Q: Which surface of the target does the binder cover?

A: An exposed strand of the bacterial thiamine biosynthesis protein ThiS, its glycine-rich tail and the adjoining face. The 83-residue minibinder pairs its second strand with that edge and lays a helix across the face.

Q: Here is the target: MKVVVNGQERKIDRSSTGLDLLRVLELDPRTVVVELNKEIVRRTALSETRLRDGDRIEIVHFVGGG

And the starting binder: SSNNLIRLTVTIELTLNGKPITVSLTRVNKGKMPDPTRVERSAFSHFTYGLPNMVEDGDITKADAKRLKDEMARKVKEAVAAQ

Structure prediction before any mutation:
């Protein structure tokens, strides 16, 4: 299936979760804020958040503090 | 063809307890440069809206979230005043 991540189309496996997407992108869930279709998804909810074809995802990355 | 992807990364630098924190958003547009002002606003908004969830998830303390929110607010106010 296809999703749009920060404006870029990406093919991902069917039944991918938000956490699966971060794994593909090699991003640590503790270092990002994920917005799915205009709603922020909690870090602890990523593994249960199933993605759908055409979903729009924005990922803001942060580092530091510690 | 006109399928060229153009990438813009906007970075916001914050300080928490004397240590730097870097917040970044990369936006990709097809065929034209993303608007830097809109990308910056999105990075600011997404990070700010994510802070309460980070507190609930135990990633940061409530006090640190308040410090970050206050610093973000100052940066927005300074940017507006410079216009």
């Amino acid at each position: 299936m296809k999703v749009v991540v920060n404006g870029q189309e990406r093919k991902i496996d069917r039944s991918s979760t938000g956490l699966d997407l971060l794994r593909v992108l090699e991003l640590d869930p503790r270092t990002v804020v994920v917005e799915l279709n205009k709603e922020i998804v909690r870090r602890t909810a990523l593994s249960e958040t199933r993605l759908r074809d055409g979903d729009r995802i924005e990922i803001v990355h942060f580092v530091g503090g510690g | 063809s006109s399928n060229n992807l153009i990438r813009l990364t906007v970075t916001i630098e914050l300080t928490l307890n004397g240590k730097p924190i870097t917040v970044s958003l990369t936006r990709v547009n097809k065929g034209k440069m993303p608007d830097p002002t809109r990308v910056e606003r999105s990075a600011f908004s997404h990070f700010t809206y994510g802070l309460p969830n980070m507190v609930e998830d135990g990633d940061i303390t409530k006090a640190d979230a308040k410090r970050l929110k206050d610093e973000m607010a100052r940066k927005v106010k300074e940017a507006v005043a410079a216009q």

What are the comparisons based on?

A: The structures are predictions and a computer model rates their interfaces, so neither they nor the binding changes are measured.

Q: Each mutant is compared with the parent, the best design so far. The binder's helix residue His46 hydrogen-bonds to target Glu35 and touches Val60. What does His46 to Ile do?

A: Predicted affinity is far lower, and the binder cannot be placed reliably. Losing the hydrogen bond may matter in this parent, but that is an inference.

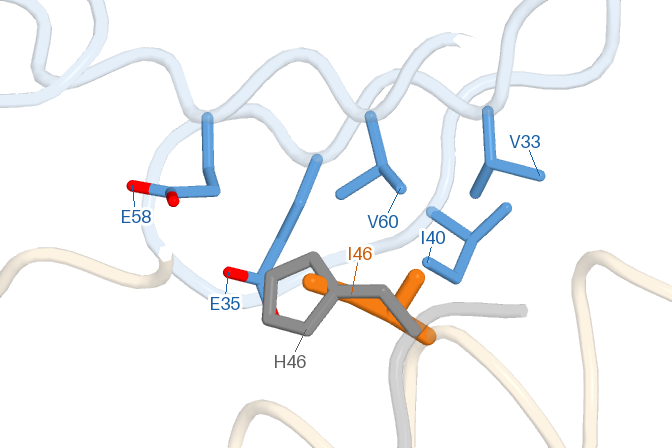
His46 to Ile near target Glu35 and Val60, with the old side chain gray, the new one orange and target residues blue. Each close-up shows one of several predicted models, with close polar atoms joined by dashes; the discussion ignores those that don't recur across predictions.

Q: On the binder's strand, Lys19 grazes target Gly65, and Pro20 forms a backbone hydrogen bond with it. What about Lys19 to Tyr with Pro20 to Ser?

A: The pair is far inferior by the score, with no dependable binding geometry. Proline's rigidity may help shape the strand, though neither replacement can be blamed separately.

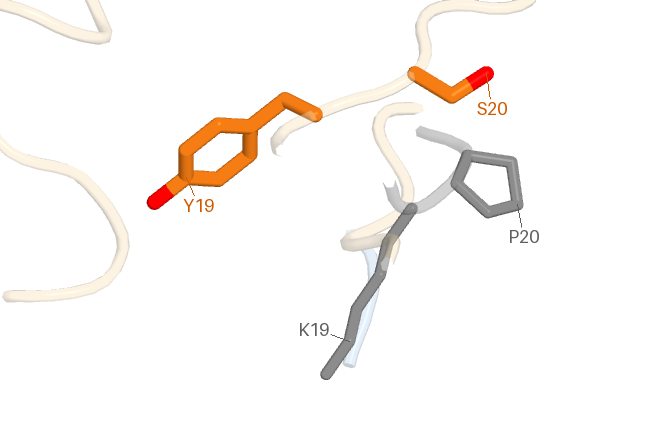
Lys19 to Tyr and Pro20 to Ser, with the old binder overlaid on the new pose.

Q: Phe47, in the binder's helix, rests against target Phe62. How does Phe47 to Leu fare?

A: Its predicted affinity is much lower, and the complex is uncertain. Leucine is still hydrophobic, so the ring's shape may be what counts.

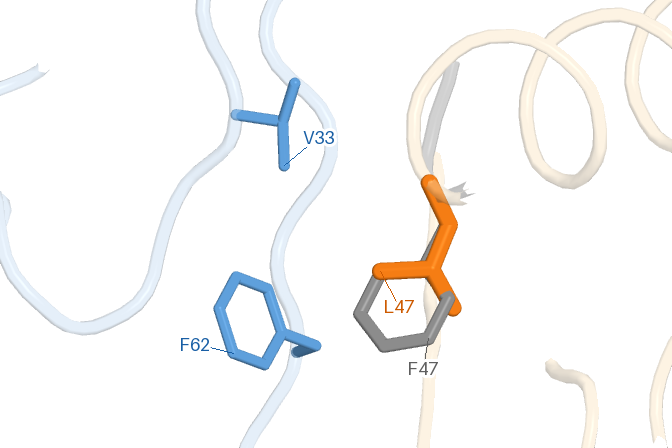
Phe47 to Leu beside target Val33 and Phe62.

Q: Gly50, in the same helix, just brushes target Val33 and Ile40. And Gly50 to Gln?

A: It is inferior by the score. Glutamine packs against Val33 and other contacts appear, but binder Asp57 loses a backbone hydrogen bond to target Arg43. Making room for a side chain may shift the helix.

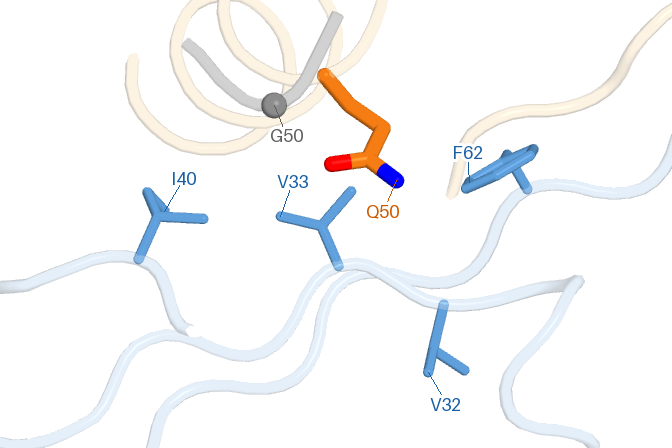
Gly50 to Gln among target Val33, Ile40 and Phe62.

Q: Binder Ser24 pairs backbone to backbone with target His61. What follows from Ser24 to Tyr?

A: Far lower predicted affinity, with no trustworthy placement. A bulky ring may be hard to accommodate beside the paired strands.

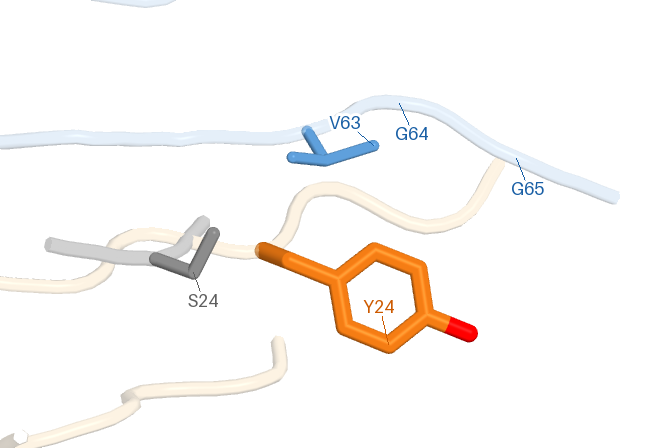
Ser24 to Tyr with target Val63, Gly64 and Gly65, the old binder overlaid on the new pose.

Q: Further along that strand, Arg27 makes a salt bridge with target Glu58. What does Arg27 to His give?

A: A mutant far inferior by the score, whose docking is unresolved. Histidine is shorter and mostly neutral, so it probably cannot maintain the bridge.

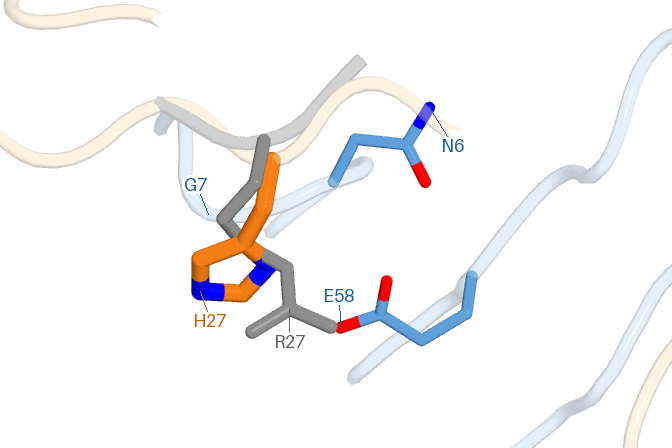
Arg27 to His near target Asn6, Gly7 and Glu58.

Q: And Arg27 to Ala, at that same salt bridge?

A: Predicted affinity is again far lower, without a reliable complex. Both replacements suggest that target Glu58 favors a long, positive partner.

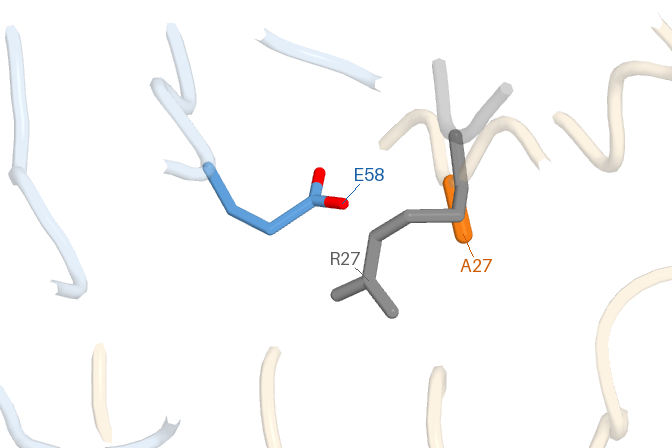
Arg27 to Ala with target Glu58, the old binder overlaid on the new pose.

Q: Tyr49, on the binder's helix, lightly contacts target Ile40. How about Tyr49 to Arg?

A: Predicted affinity is far higher, and this becomes the parent. Arginine forms a salt bridge with target Glu35, hydrogen-bonds to the Lys38 backbone and lies against Ile40. Its charged tip and long carbon stem seem to suit this mixed patch, outweighing the loss of binder Val23's packing and Asp57's backbone hydrogen bond.

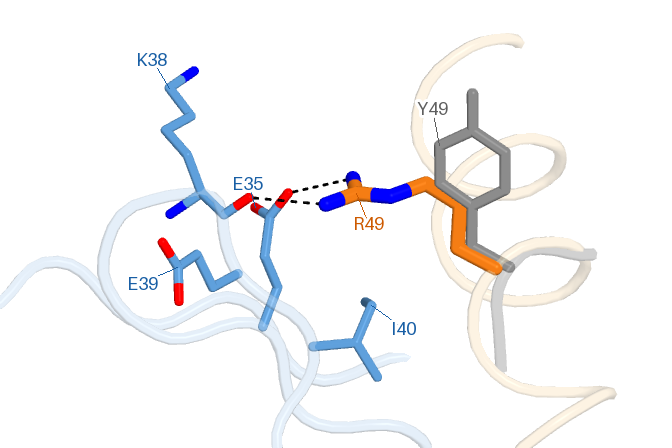
Tyr49 to Arg beside target Glu35, Lys38 and Ile40.

Q: Binder His46 now hydrogen-bonds to target Glu35 and Glu58 while touching Val60. What happens with His46 to Phe?

A: It is far inferior by the score, and no clear binding mode emerges. The larger ring cannot make those bonds and may crowd the site.

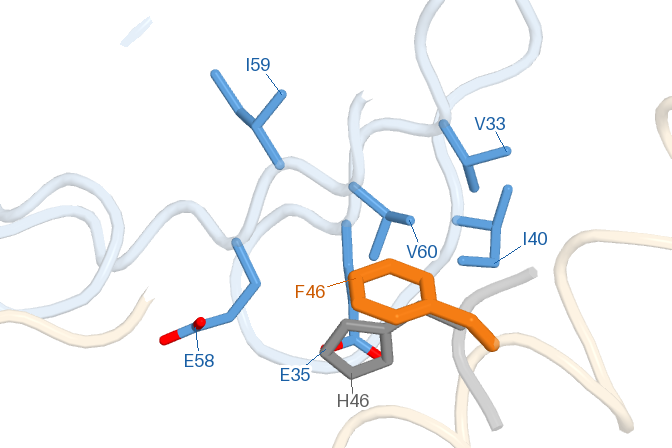
His46 to Phe among target Glu35, Glu58 and Val60.

Q: Val23, on the binder's strand, only skims target Val60, His61 and Phe62. What of Val23 to Met?

A: That gives much lower predicted affinity and an uncertain placement. Such light contacts do not explain it, although valine's preference for strands could matter.

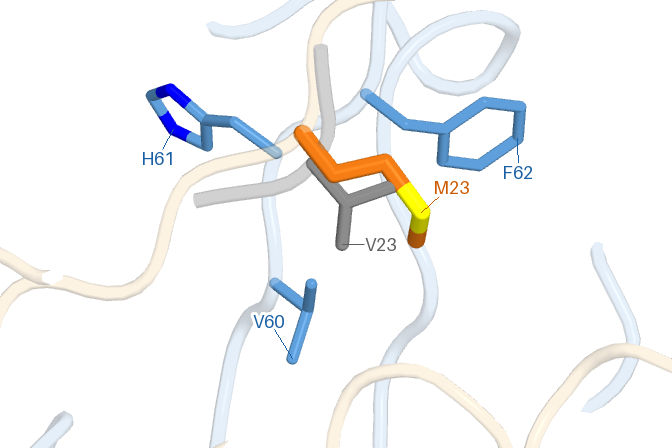
Val23 to Met near target Val60, His61 and Phe62.

Q: Binder Arg49 engages target Glu35, Lys38 and Ile40. Where does Arg49 to Glu rank?

A: By the score it is inferior. Packing against Ile40 remains, but the salt bridge and hydrogen bond disappear. A negative charge now sits near Glu35, probably repelling it.

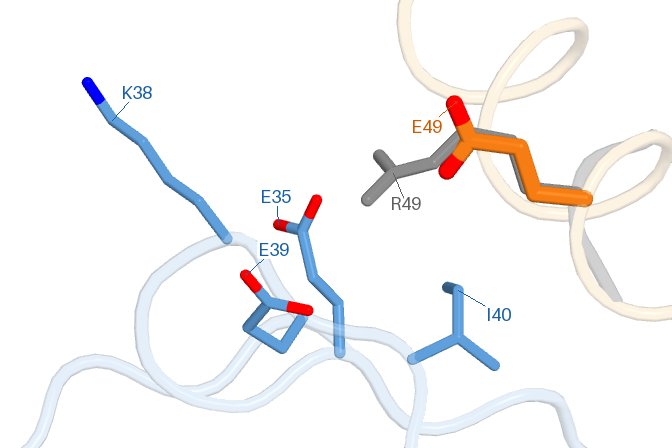
Arg49 to Glu beside target Glu35, Lys38 and Ile40.

Q: Back at binder Ser24, the backbone partner of target His61, what does Ser24 to Lys do?

A: Predicted affinity is higher, so Lys24 joins Arg49 in the parent. The backbone bond persists, binder Asn53 gains a hydrogen bond to target Arg42, and binder Ile21 stops packing against Gly64. Lysine adds no contact itself, so its benefit may be indirect.

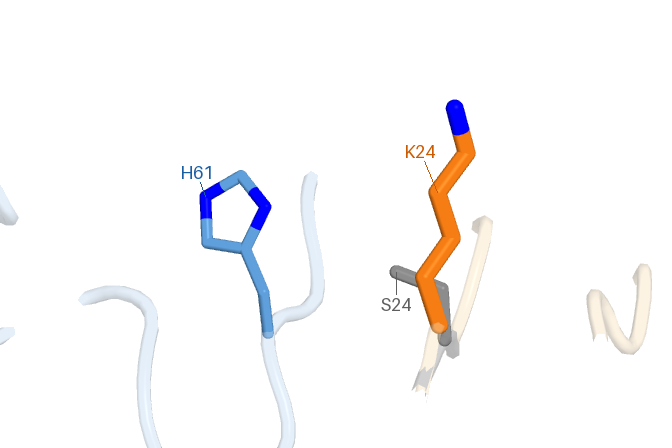
Ser24 to Lys next to target His61.

Q: Here binder Lys19 lies against target Gly65, while Asn53 touches and hydrogen-bonds to target Arg42. What about Lys19 to Asn with Asn53 to Gln?

A: Together they are far inferior by the score. Asn19 has no stable contact, and Gln53 keeps only the packing. Other losses include the salt bridge from binder Asp57 to Arg42. Both sites may contribute, but their effects cannot be separated.

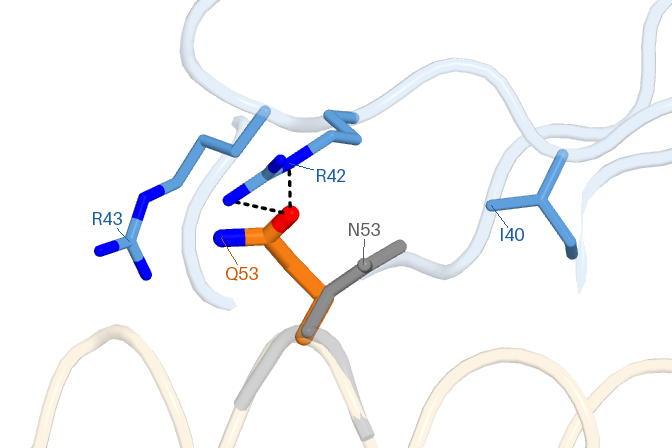
Asn53 to Gln near target Ile40, Arg42 and Arg43.

Q: Binder His46 still contacts target Glu35, Glu58 and Val60. How does His46 to Phe fare with Lys24 present?

A: Once more, predicted affinity is far lower and the binder's position is unsettled. Phenylalanine appears to fit poorly in either parent.

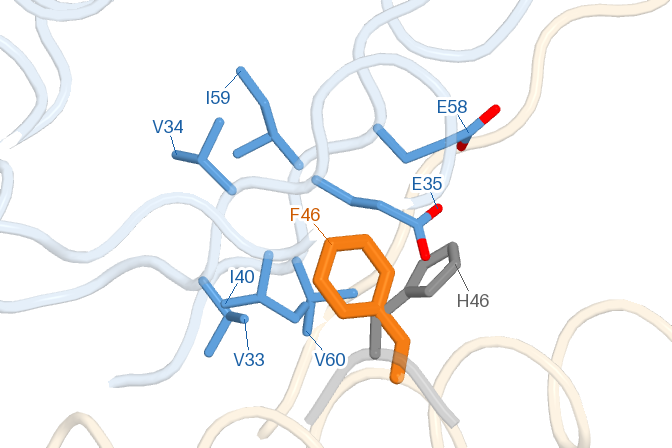
His46 to Phe with target Val33, Glu35, Glu58 and Val60.

Q: Binder Lys24 holds the backbone bond to target His61. And Lys24 to Thr?

A: Predicted affinity is lower. That bond survives, but the one from binder Asn53 to target Arg42 goes. Threonine generally suits strands, so strand preference alone seems not to govern this position.

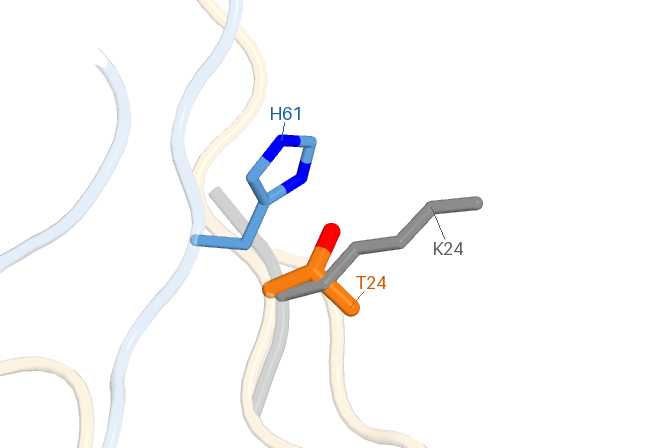
Lys24 to Thr next to target His61.

Q: Binder Ile21 touches target Gly65, and His46 meets the target's two glutamates and Val60. What comes of Ile21 to Leu with His46 to Ile?

A: This mutant is superior by the score and becomes the parent. Leu21 packs against target Phe62, Val63 and Gly64, and Ile46 against Val33, Glu35, Glu58 and Val60. Binder Leu16 also reaches Gly65. Broader packing may offset the hydrogen bonds lost from His46 and Asn53. Since His46 to Ile alone is far inferior in the starting design, it probably depends on Leu21, Lys24 or Arg49, the last of which gives Glu35 another partner.

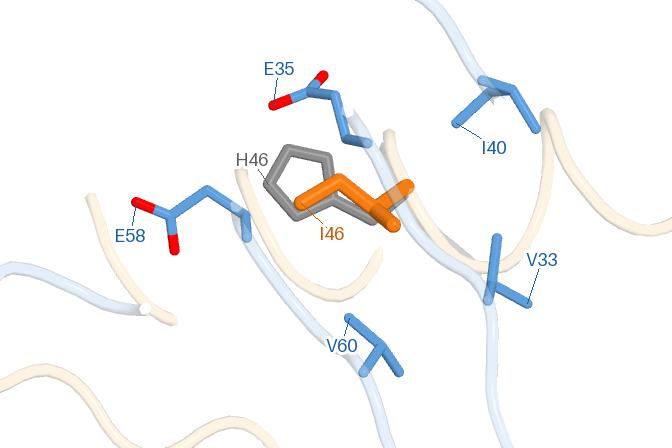
His46 to Ile among target Val33, Glu35, Glu58 and Val60.

Q: Binder Lys24 still pairs with target His61. What does the reversal, Lys24 to Ser, give?

A: About the same predicted affinity, and the parent keeps lysine. Serine makes the same backbone bond, so lysine's advantage apparently depends on the surrounding sequence.

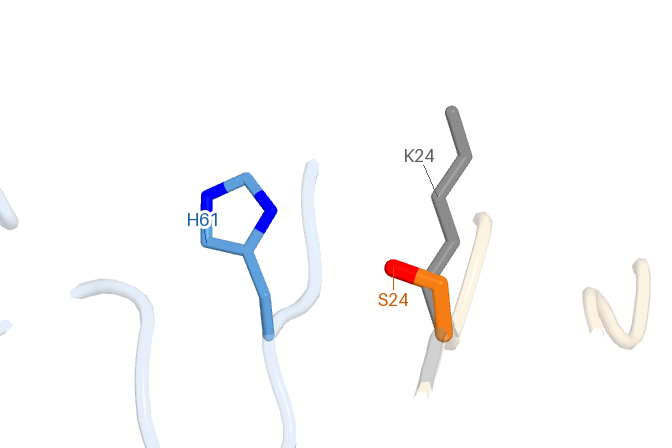
Lys24 to Ser next to target His61.

Q: Binder Asn53 now simply rests against target Arg42. How about Asn53 to Asp?

A: It is roughly level by the score, so asparagine stays. Aspartate keeps the packing and adds a salt bridge to Arg42, whose benefit may be canceled by the cost of stripping water from the charges.

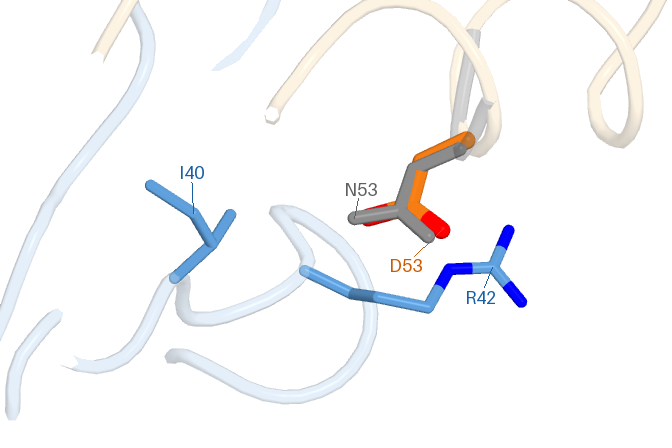
Asn53 to Asp near target Ile40 and Arg42.

Q: Binder Phe47 sits against target Val60 and Phe62. What does Phe47 to Ala do?

A: Predicted affinity is lower. Alanine retains Phe62 but loses Val60. Binder Val23 and Leu51 now pack against Phe62, perhaps partly filling the gap, while contacts with target Val63 and Gly65 are lost.

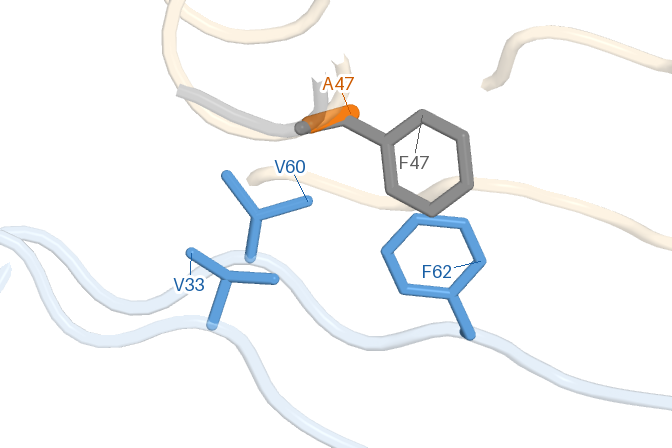
Phe47 to Ala beside target Val33, Val60 and Phe62.

Q: Which design stands highest overall?

A: The one carrying Ile21 to Leu, Ser24 to Lys, His46 to Ile and Tyr49 to Arg. Its predicted affinity is far higher than the starting design's, and its interface is modelled with confidence.

Its sequence is: SSNNLIRLTVTIELTLNGKPLTVKLTRVNKGKMPDPTRVERSAFSIFTRGLPNMVEDGDITKADAKRLKDEMARKVKEAVAAQ

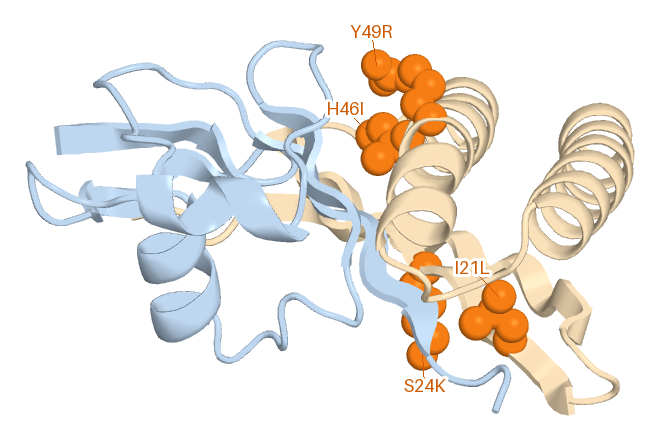
The whole complex, with the target pale blue, the binder pale orange and side chains that differ from the start as orange spheres.

Q: What does this target want from a binder?

A: The predictions favor a strand whose backbone, at binder positions 20, 22, 24 and 28, pairs with target Gly65, Val63, His61 and Asn6. Along it they favor valine at 23, arginine at 27 for target Glu58, and lysine or, in the best design, serine at 24.

On the helix, they favor phenylalanine at 47 against target Val60 and Phe62, and arginine at 49 for Glu35, Lys38 and Ile40. Isoleucine at 46 is favored together with leucine at 21, in a binder already carrying Arg49 and Lys24. Binder Asp57 and Asp59 supply negative charge to the target's Arg42 and Arg43 patch, though no mutant tests them.

The predictions argue against tyrosine at 24, phenylalanine at 46, methionine at 23, glutamine in place of Gly50, smaller side chains at 27 or 47, and a negative charge at 49.